# Sequential mutation of a nanobody against a TusA family sulfurtransferase

The target was a sulfurtransferase TusA family protein from Alkalihalobacterium.

Target sequence: MMMLVQENVTIINAKGAFCPGPLVELMKKAKTANGGDVLELWTNEEGSLKDVPEWAKKFNHDYIGQEKEDGYYRIQVRINK

Starting nanobody, numbered sequentially: QVQLQESGGGLVQAGGSLRLSCAASGRTSIIKSIGWFRQAPGKEREFVATVKWSSGLTVYADFVKGRFTLSRDNAKNMVYLQMNSLKPEDTAVYYCGATLSNLVLLPAERYDYWGQGTQVTVSS

Modelled complex:
């Protein structure tokens, strides 16, 4: 999986990965992120729609929102440190 | 339909401060976020900051680096951009935009409603 970095948002492309792969990749990136960073997870795995907000709440990050694209979901969180 | 109106622009010396306001009216219940963009002559609109309408969560462009603070007053349908430590490079027309998207850090093309802009000029 290649990480694509765009201006003002960090993309984690986990399309094609199965549970718990998408969340694991998000968690790895969150460990190295700065406070205030917005991470955007791309995933086909529907469990992430529940798991990402729950993880964000548990670790005091901010779940921003989600949108469905053609064939995958975009899920955004803002990292608090 | 949503209407947005910016105010608070003007001329200020480098190092000075300005506070911009964005007033939203109409069907404001559909707004998910309000963002500020800026555009200097000959350049594309550049993201400055955004706030999620419901939660107050804010995200800033990297160049802001703590110089600007965005806040909201949902009771008055107002968003404020406090701009401190202004530089000549901050000279631009500042626009507020509203989006119905659940995401932030979207390109300007994803914003559904725009104000007419307010000029900020920072002299050296």
């Amino acid at each position: 999986m290649m990480m694509l970095v765009q201006e003002n948002v960090t993309i984690i492309n986990a399309k094609g990965a199965f549970c718990p792969g998408p969340l694991v990749e998000l968690m790895k990136k969150a460990k190295t992120a700065n406070g205030g960073d917005v991470l955007e997870l791309w995933t086909n795995e529907e469990g992430s729609l529940k798991d990402v907000p729950e993880w964000a709440k548990k670790f005091n990050h901010d779940y921003i929102g989600q949108e469905k694209e053609d064939g995958y979901y975009r899920i955004q969180v803002r990292i608090n440190k | 339909q949503v209407q947005l109106q910016e105010s608070g622009g003007g001329l200020v010396q480098a190092g000075g401060s300005l506070r911009l306001s964005c007033a939203a009216s109409g069907r404001t219940s559909i707004i998910k976020s309000i963002g500020w963009f800026r555009q200097a002559p000959g350049k594309e609109r550049e993201f400055v900051a955004t706030v999620k309408w419901s939660s107050g969560l804010t995200v800033y462009a990297d160049f802001v680096k703590g110089r600007f603070t965005l806040s909201r007053d949902n009771a008055k349908n107002m968003v404020y951009l406090q701009m401190n430590s202004l530089k000549p490079e901050d000279t631009a027309v500042y626009y507020c935009g509203a989006t119905l998207s659940n995401l932030v850090l979207l390109p300007a093309e994803r914003y559904d409603y725009w104000g007419q802009g307010t000029q900020v000029t920072v002299s050296s």

All structures and outcomes were computed, and binding was never measured.

## 1. S33→W + K52→R + S54→D + N102→G

Binder K52 (CDR2) lay against target I64 and hydrogen-bonded to its backbone, while N102 (CDR3) grazed target residues 64–67. S33 and S54 had no steady contacts. For this variant, predicted affinity declined sharply. No reliable binding mode emerged. Disturbing K52 may have contributed, but the four mutations could not be separated.

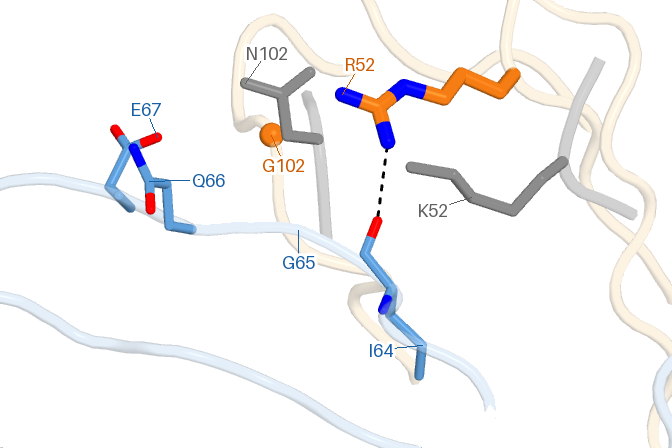
N102→G and K52→R near target I64, G65, Q66 and E67, with old side chains gray, new ones orange and target residues blue. Throughout, dashed lines are the polar contacts of just the one model drawn; the text counts only contacts that most of the models share.

## 2. L100→V + N102→S + L105→N + E109→D

Within CDR3, L105 rested on target N8, V9 and V38, N102 made marginal contact, and L100 and E109 made none consistently. With these mutations, the modelled complex seemed far more loosely bound. The nanobody could not be placed with confidence, leaving the cause unresolved.

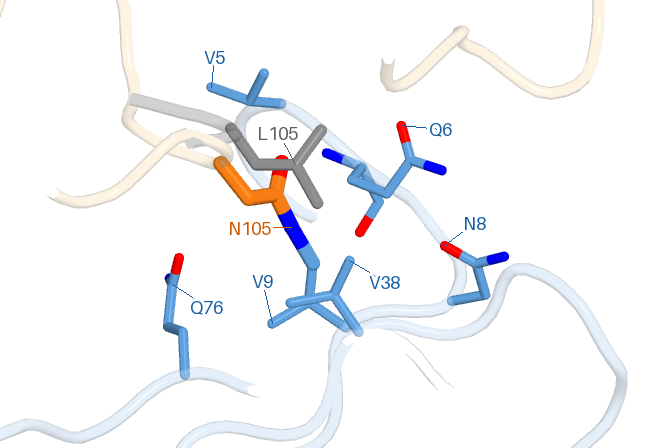
L105→N near target N8, V9 and V38.

## 3. V104→I + L106→T + P107→A + R110→K

In CDR3, V104 contacted target I64 and made a backbone hydrogen bond to target Q76. L106 grazed target R74, P107 had no steady partner, and R110 formed a salt bridge with target E67 near the like-charged R74. The computation gave tighter binding, and this design became the parent sequence.

I104 kept both of valine's contacts. T106 hydrogen-bonded through its backbone to target Q6 and also bonded to the backbone of target E7, while A107 and K110 brushed the same N-terminal loop. N102 gained a backbone hydrogen bond to target E67, and E109 reached target L4. These gains probably outweighed the loss of the salt bridge and of L105's original packing.

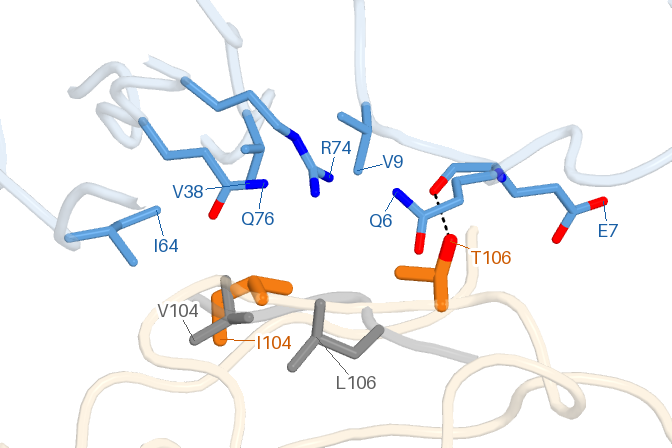
V104→I and L106→T near target Q6, E7, I64 and Q76.

## 4. N102→P + T106→L

N102 had bonded through its backbone to target E67, and T106 to target Q6 and E7. The predicted change in binding was a decrease. P102 merely rested against target E67, L106 lay on target E7, N8 and V9, and E109 left target L4. Proline lacks a backbone NH and leucine a hydroxyl, so packing apparently failed to compensate for the lost hydrogen bonds.

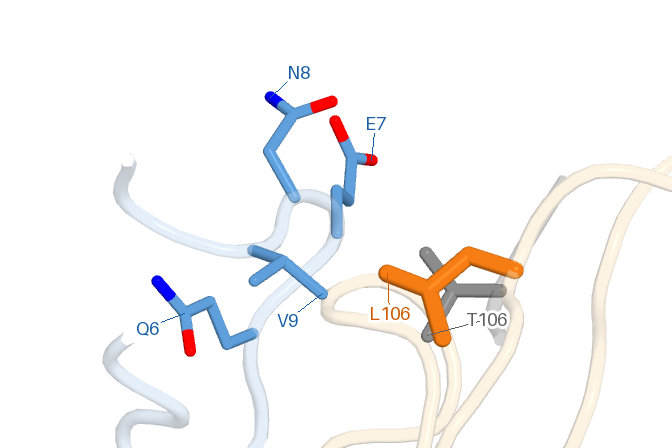
T106→L beside target Q6, E7, N8 and V9.

## 5. K52→L + L103→Q + I104→T + T106→N

K52 and I104 both contacted target I64, L103 spanned target G65, Q66, E67, R74 and Q76, and T106 held the target's N-terminal loop. Predicted affinity for this variant fell steeply. No dependable pose was found, perhaps because two hydrophobic side chains facing the target's strands became polar.

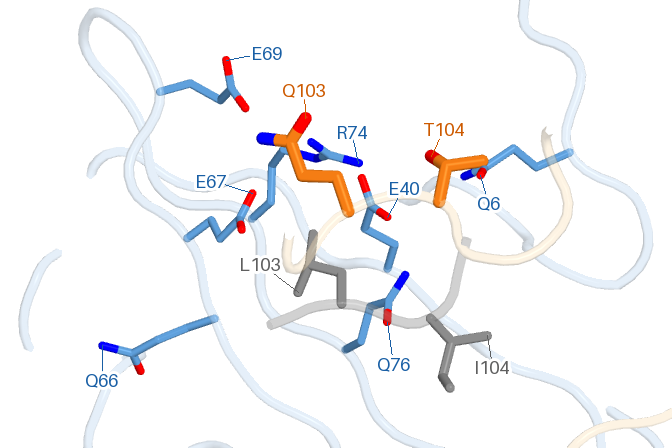
L103→Q and I104→T, superimposed on the parent's pose, near target Q66, E67, R74 and Q76.

## 6. S101→K + L105→M

In CDR3, S101 hydrogen-bonded to target E67, and L105 now lay against target Q6. With this pair, the predicted complex appeared looser. K101 only skimmed target E67, and M105 target R74, although N102 and T106 gained some packing. Despite its complementary charge, lysine may have been too long to replace serine's hydrogen bond.

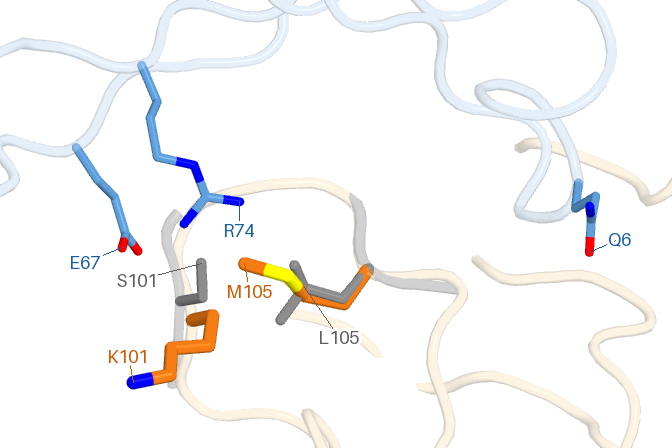
S101→K and L105→M near target Q6, E67 and R74.

## 7. L57→I + L105→G

L57 (CDR2) sat on target D62, I64 and R78, and L105 on target Q6. Binding was computed to be tighter, and this design became the parent sequence. I57 kept the same three partners, whereas G105 scarcely reached target Q6. K110 now leaned on that glutamine, though close to the positive target R74. Glycine may have let CDR3 settle against the target loop, but neither mutation was tested alone.

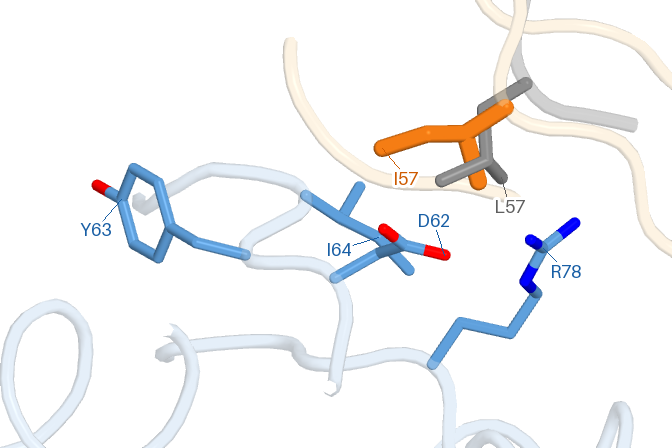
L57→I beside target D62, Y63, I64 and R78.

## 8. L103→V + K110→I

L103 covered five residues of the target's strands, and K110 lay along target L4 and Q6. The expected effect on binding was a large decrease. The model settled on no convincing arrangement. Both replacements are shorter and β-branched, and may have been unable to reach the same surfaces.

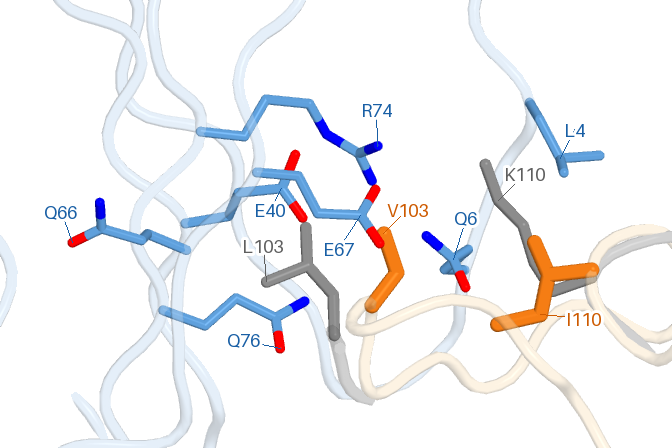
L103→V and K110→I, superimposed on the parent's pose, near target L4, Q6, Q66 and R74.

## 9. N102→S + T106→V

N102 hydrogen-bonded to target E67, and T106 to target Q6 and E7. For this variant, modelled affinity dropped markedly. S102 added hydrogen bonds to target Q66 and E67, but V106 only contacted target V9, and K52, E109 and K110 each lost packing. Valine resembles threonine without its hydroxyl, suggesting that this group helped secure the loop, although an effect of S102 could not be excluded.

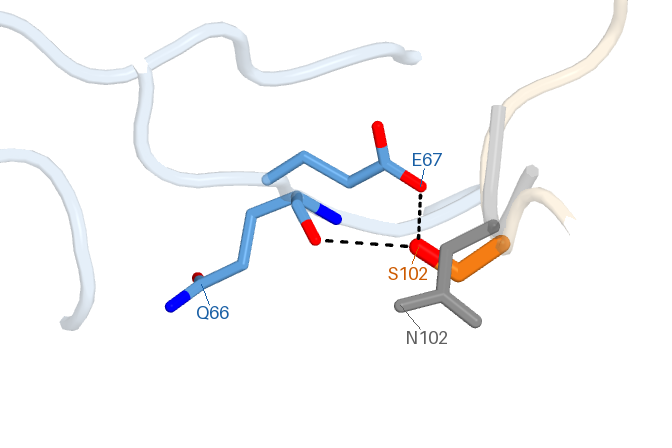
N102→S beside target Q66 and E67.

## 10. N102→S + T106→L + A107→P + K110→R

N102 engaged target E67, while the other three positions, here returned to their starting residues, held target L4, Q6 and E7. With these mutations, the computed complex seemed much less tightly bound. S102 and L106 made only glancing contacts, and P107 touched target L4. R110 recovered its salt bridge with target E67, and binder F47 and Y60 reached target E7 and N8. These additions apparently did not offset the hydrogen bonds lost at positions 102 and 106.

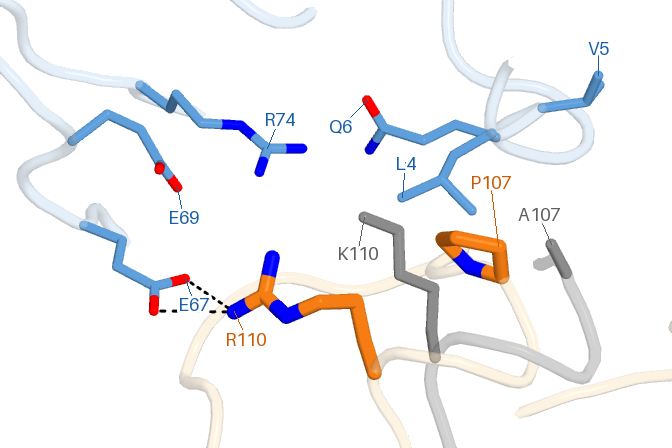
K110→R and A107→P near target L4, Q6, E67 and R74.

## 11. N102→G + G105→E + T106→L + A107→G

N102 bonded to target E67, G105 grazed target Q6, and T106 and A107 held the target's N-terminal loop. The calculation returned weaker binding. G102 kept the backbone hydrogen bond, and E105 and K110 formed salt bridges with target R74 and E69, respectively. However, L106 shifted to target V9, G107 disengaged, and CDR2 residues 57–59 lost contacts, which together probably cost more than the charge pairs provided.

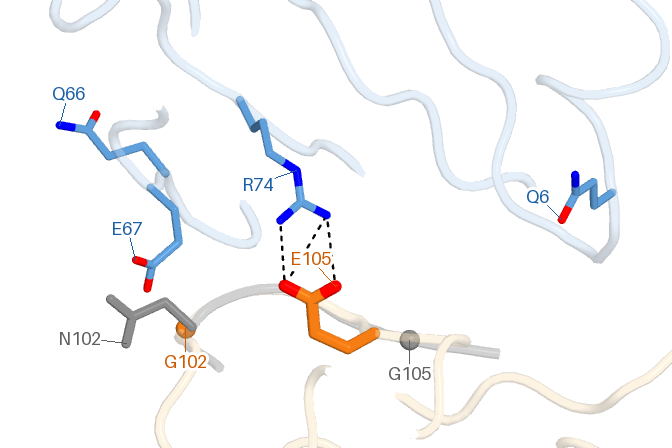
N102→G and G105→E near target Q6, Q66, E67 and R74.

## 12. L103→D + I104→E + G105→L + A107→S

L103 and I104 lay on the target's strands, G105 brushed target Q6, and A107 contacted target L4 and Q6. The predicted change was a large loss of binding. No pose could be trusted. Burying two carboxylates in place of hydrophobic side chains was probably costly, particularly near the acidic target E67.

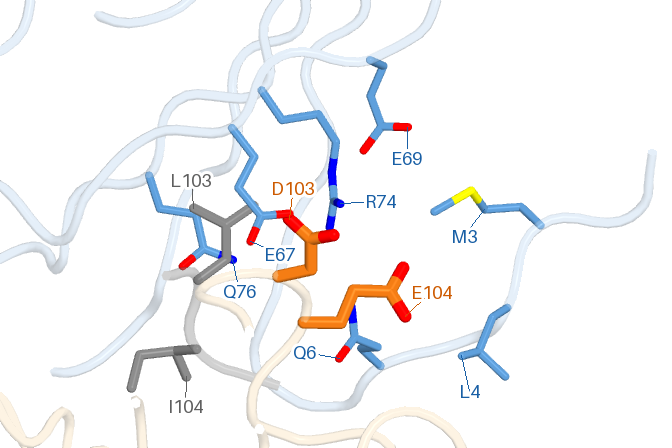
L103→D and I104→E, superimposed on the parent's pose, near target E67, E69, R74 and Q76.

## 13. N102→P + T106→L

The mutations of design 4 recurred in a parent sequence carrying I57 and G105, where N102 still bonded to target E67 and T106 to target Q6 and E7. Predicted affinity for the variant declined. P102 and L106 again offered packing without hydrogen bonds, supporting the earlier interpretation. E109 and K110 lost contacts with the target loop, and the binder's framework D62 lost its hydrogen bond to target N8.

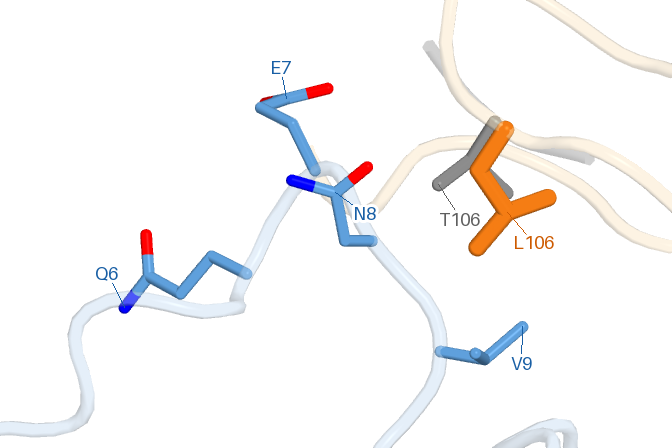
T106→L beside target Q6, E7, N8 and V9.

## 14. G105→K + T106→R

G105 scarcely met target Q6, whereas T106 hydrogen-bonded to target Q6 and E7. With both positions basic, the modelled complex seemed more loosely bound. K105 found no steady partner, R106 rested on target E7 and N8 without a salt bridge, and L103, A107 and E109 lost some packing. Arginine's long side chain probably could not reproduce threonine's close fit to the target backbone.

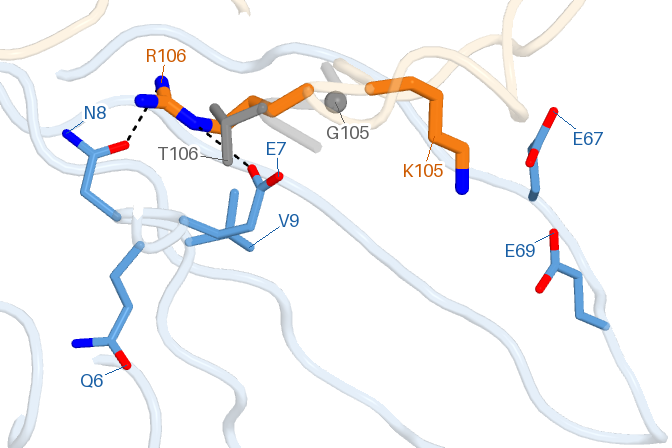
T106→R and G105→K near target Q6, E7, N8 and E67.

## 15. V59→Q + S101→R + L103→K + T106→V

V59 (CDR2) touched target V38, S101 bonded to target E67, L103 covered the target's strands, and T106 held its N-terminal loop. Computed binding was far weaker. The complex had no well-defined pose, plausibly because all four mutations changed the chemistry of an existing contact.

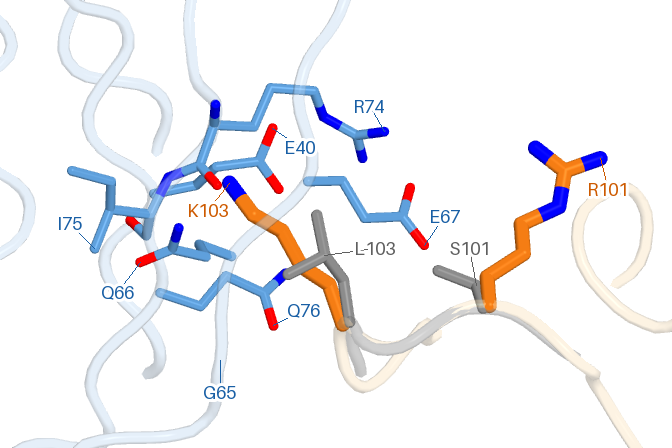
L103→K and S101→R, superimposed on the parent's pose, near target Q66, E67, R74 and Q76.

## 16. V59→N + I104→L

V59 contacted target V38, and I104 engaged target I64 and Q76. The modelled change in binding was a large decrease. Both new residues kept those partners, and T58 gained a hydrogen bond to target R78, so the local contacts did not explain the result. T106, A107 and K110 all lost interactions with target Q6, suggesting an indirect shift of CDR3.

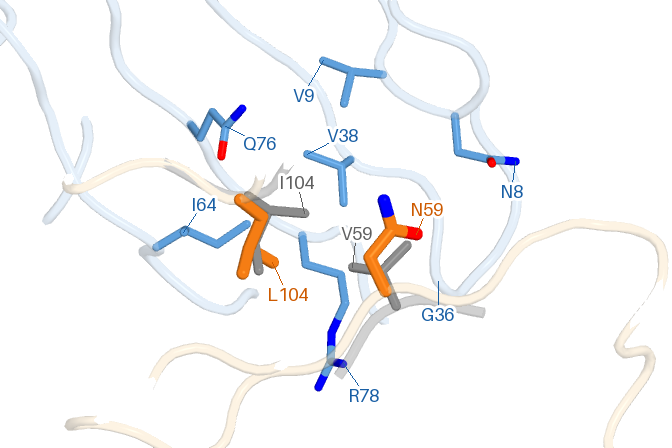
I104→L and V59→N near target V38, I64, Q76 and R78.

## Final design and the target's preferences

Design 7 was the best overall, with predicted binding far stronger than that of the starting nanobody and a confidently modelled interface. It carried L57→I + V104→I + L105→G + L106→T + P107→A + R110→K.

Final sequence: QVQLQESGGGLVQAGGSLRLSCAASGRTSIIKSIGWFRQAPGKEREFVATVKWSSGITVYADFVKGRFTLSRDNAKNMVYLQMNSLKPEDTAVYYCGATLSNLIGTAAEKYDYWGQGTQVTVSS

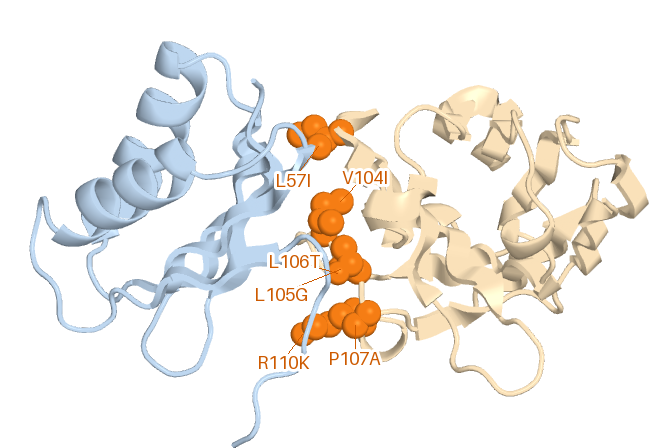
The final complex, with the target pale blue, the binder pale orange and side chains that differ from the start as orange spheres.

The predictions favored a binder that gripped both the target's strands and its N-terminal loop. On the strands, aliphatic I57, V59, L103 and I104 supplied packing, while K52, T58, S101 and N102 supplied hydrogen bonds. At the loop, the favored combination was a short hydroxyl-bearing T106, small G105 and A107, and E109 and K110 lying against the target.

The predictions disfavored every design that replaced T106, and every design with a polar, charged or shorter residue at 103 lacked a reliable pose. Designs with long basic residues at 101 or proline at 102 also fared poorly, and added salt bridges did not rescue those that lost the T106 hydrogen bonds. Because mutations always came in groups, these preferences remain inferences.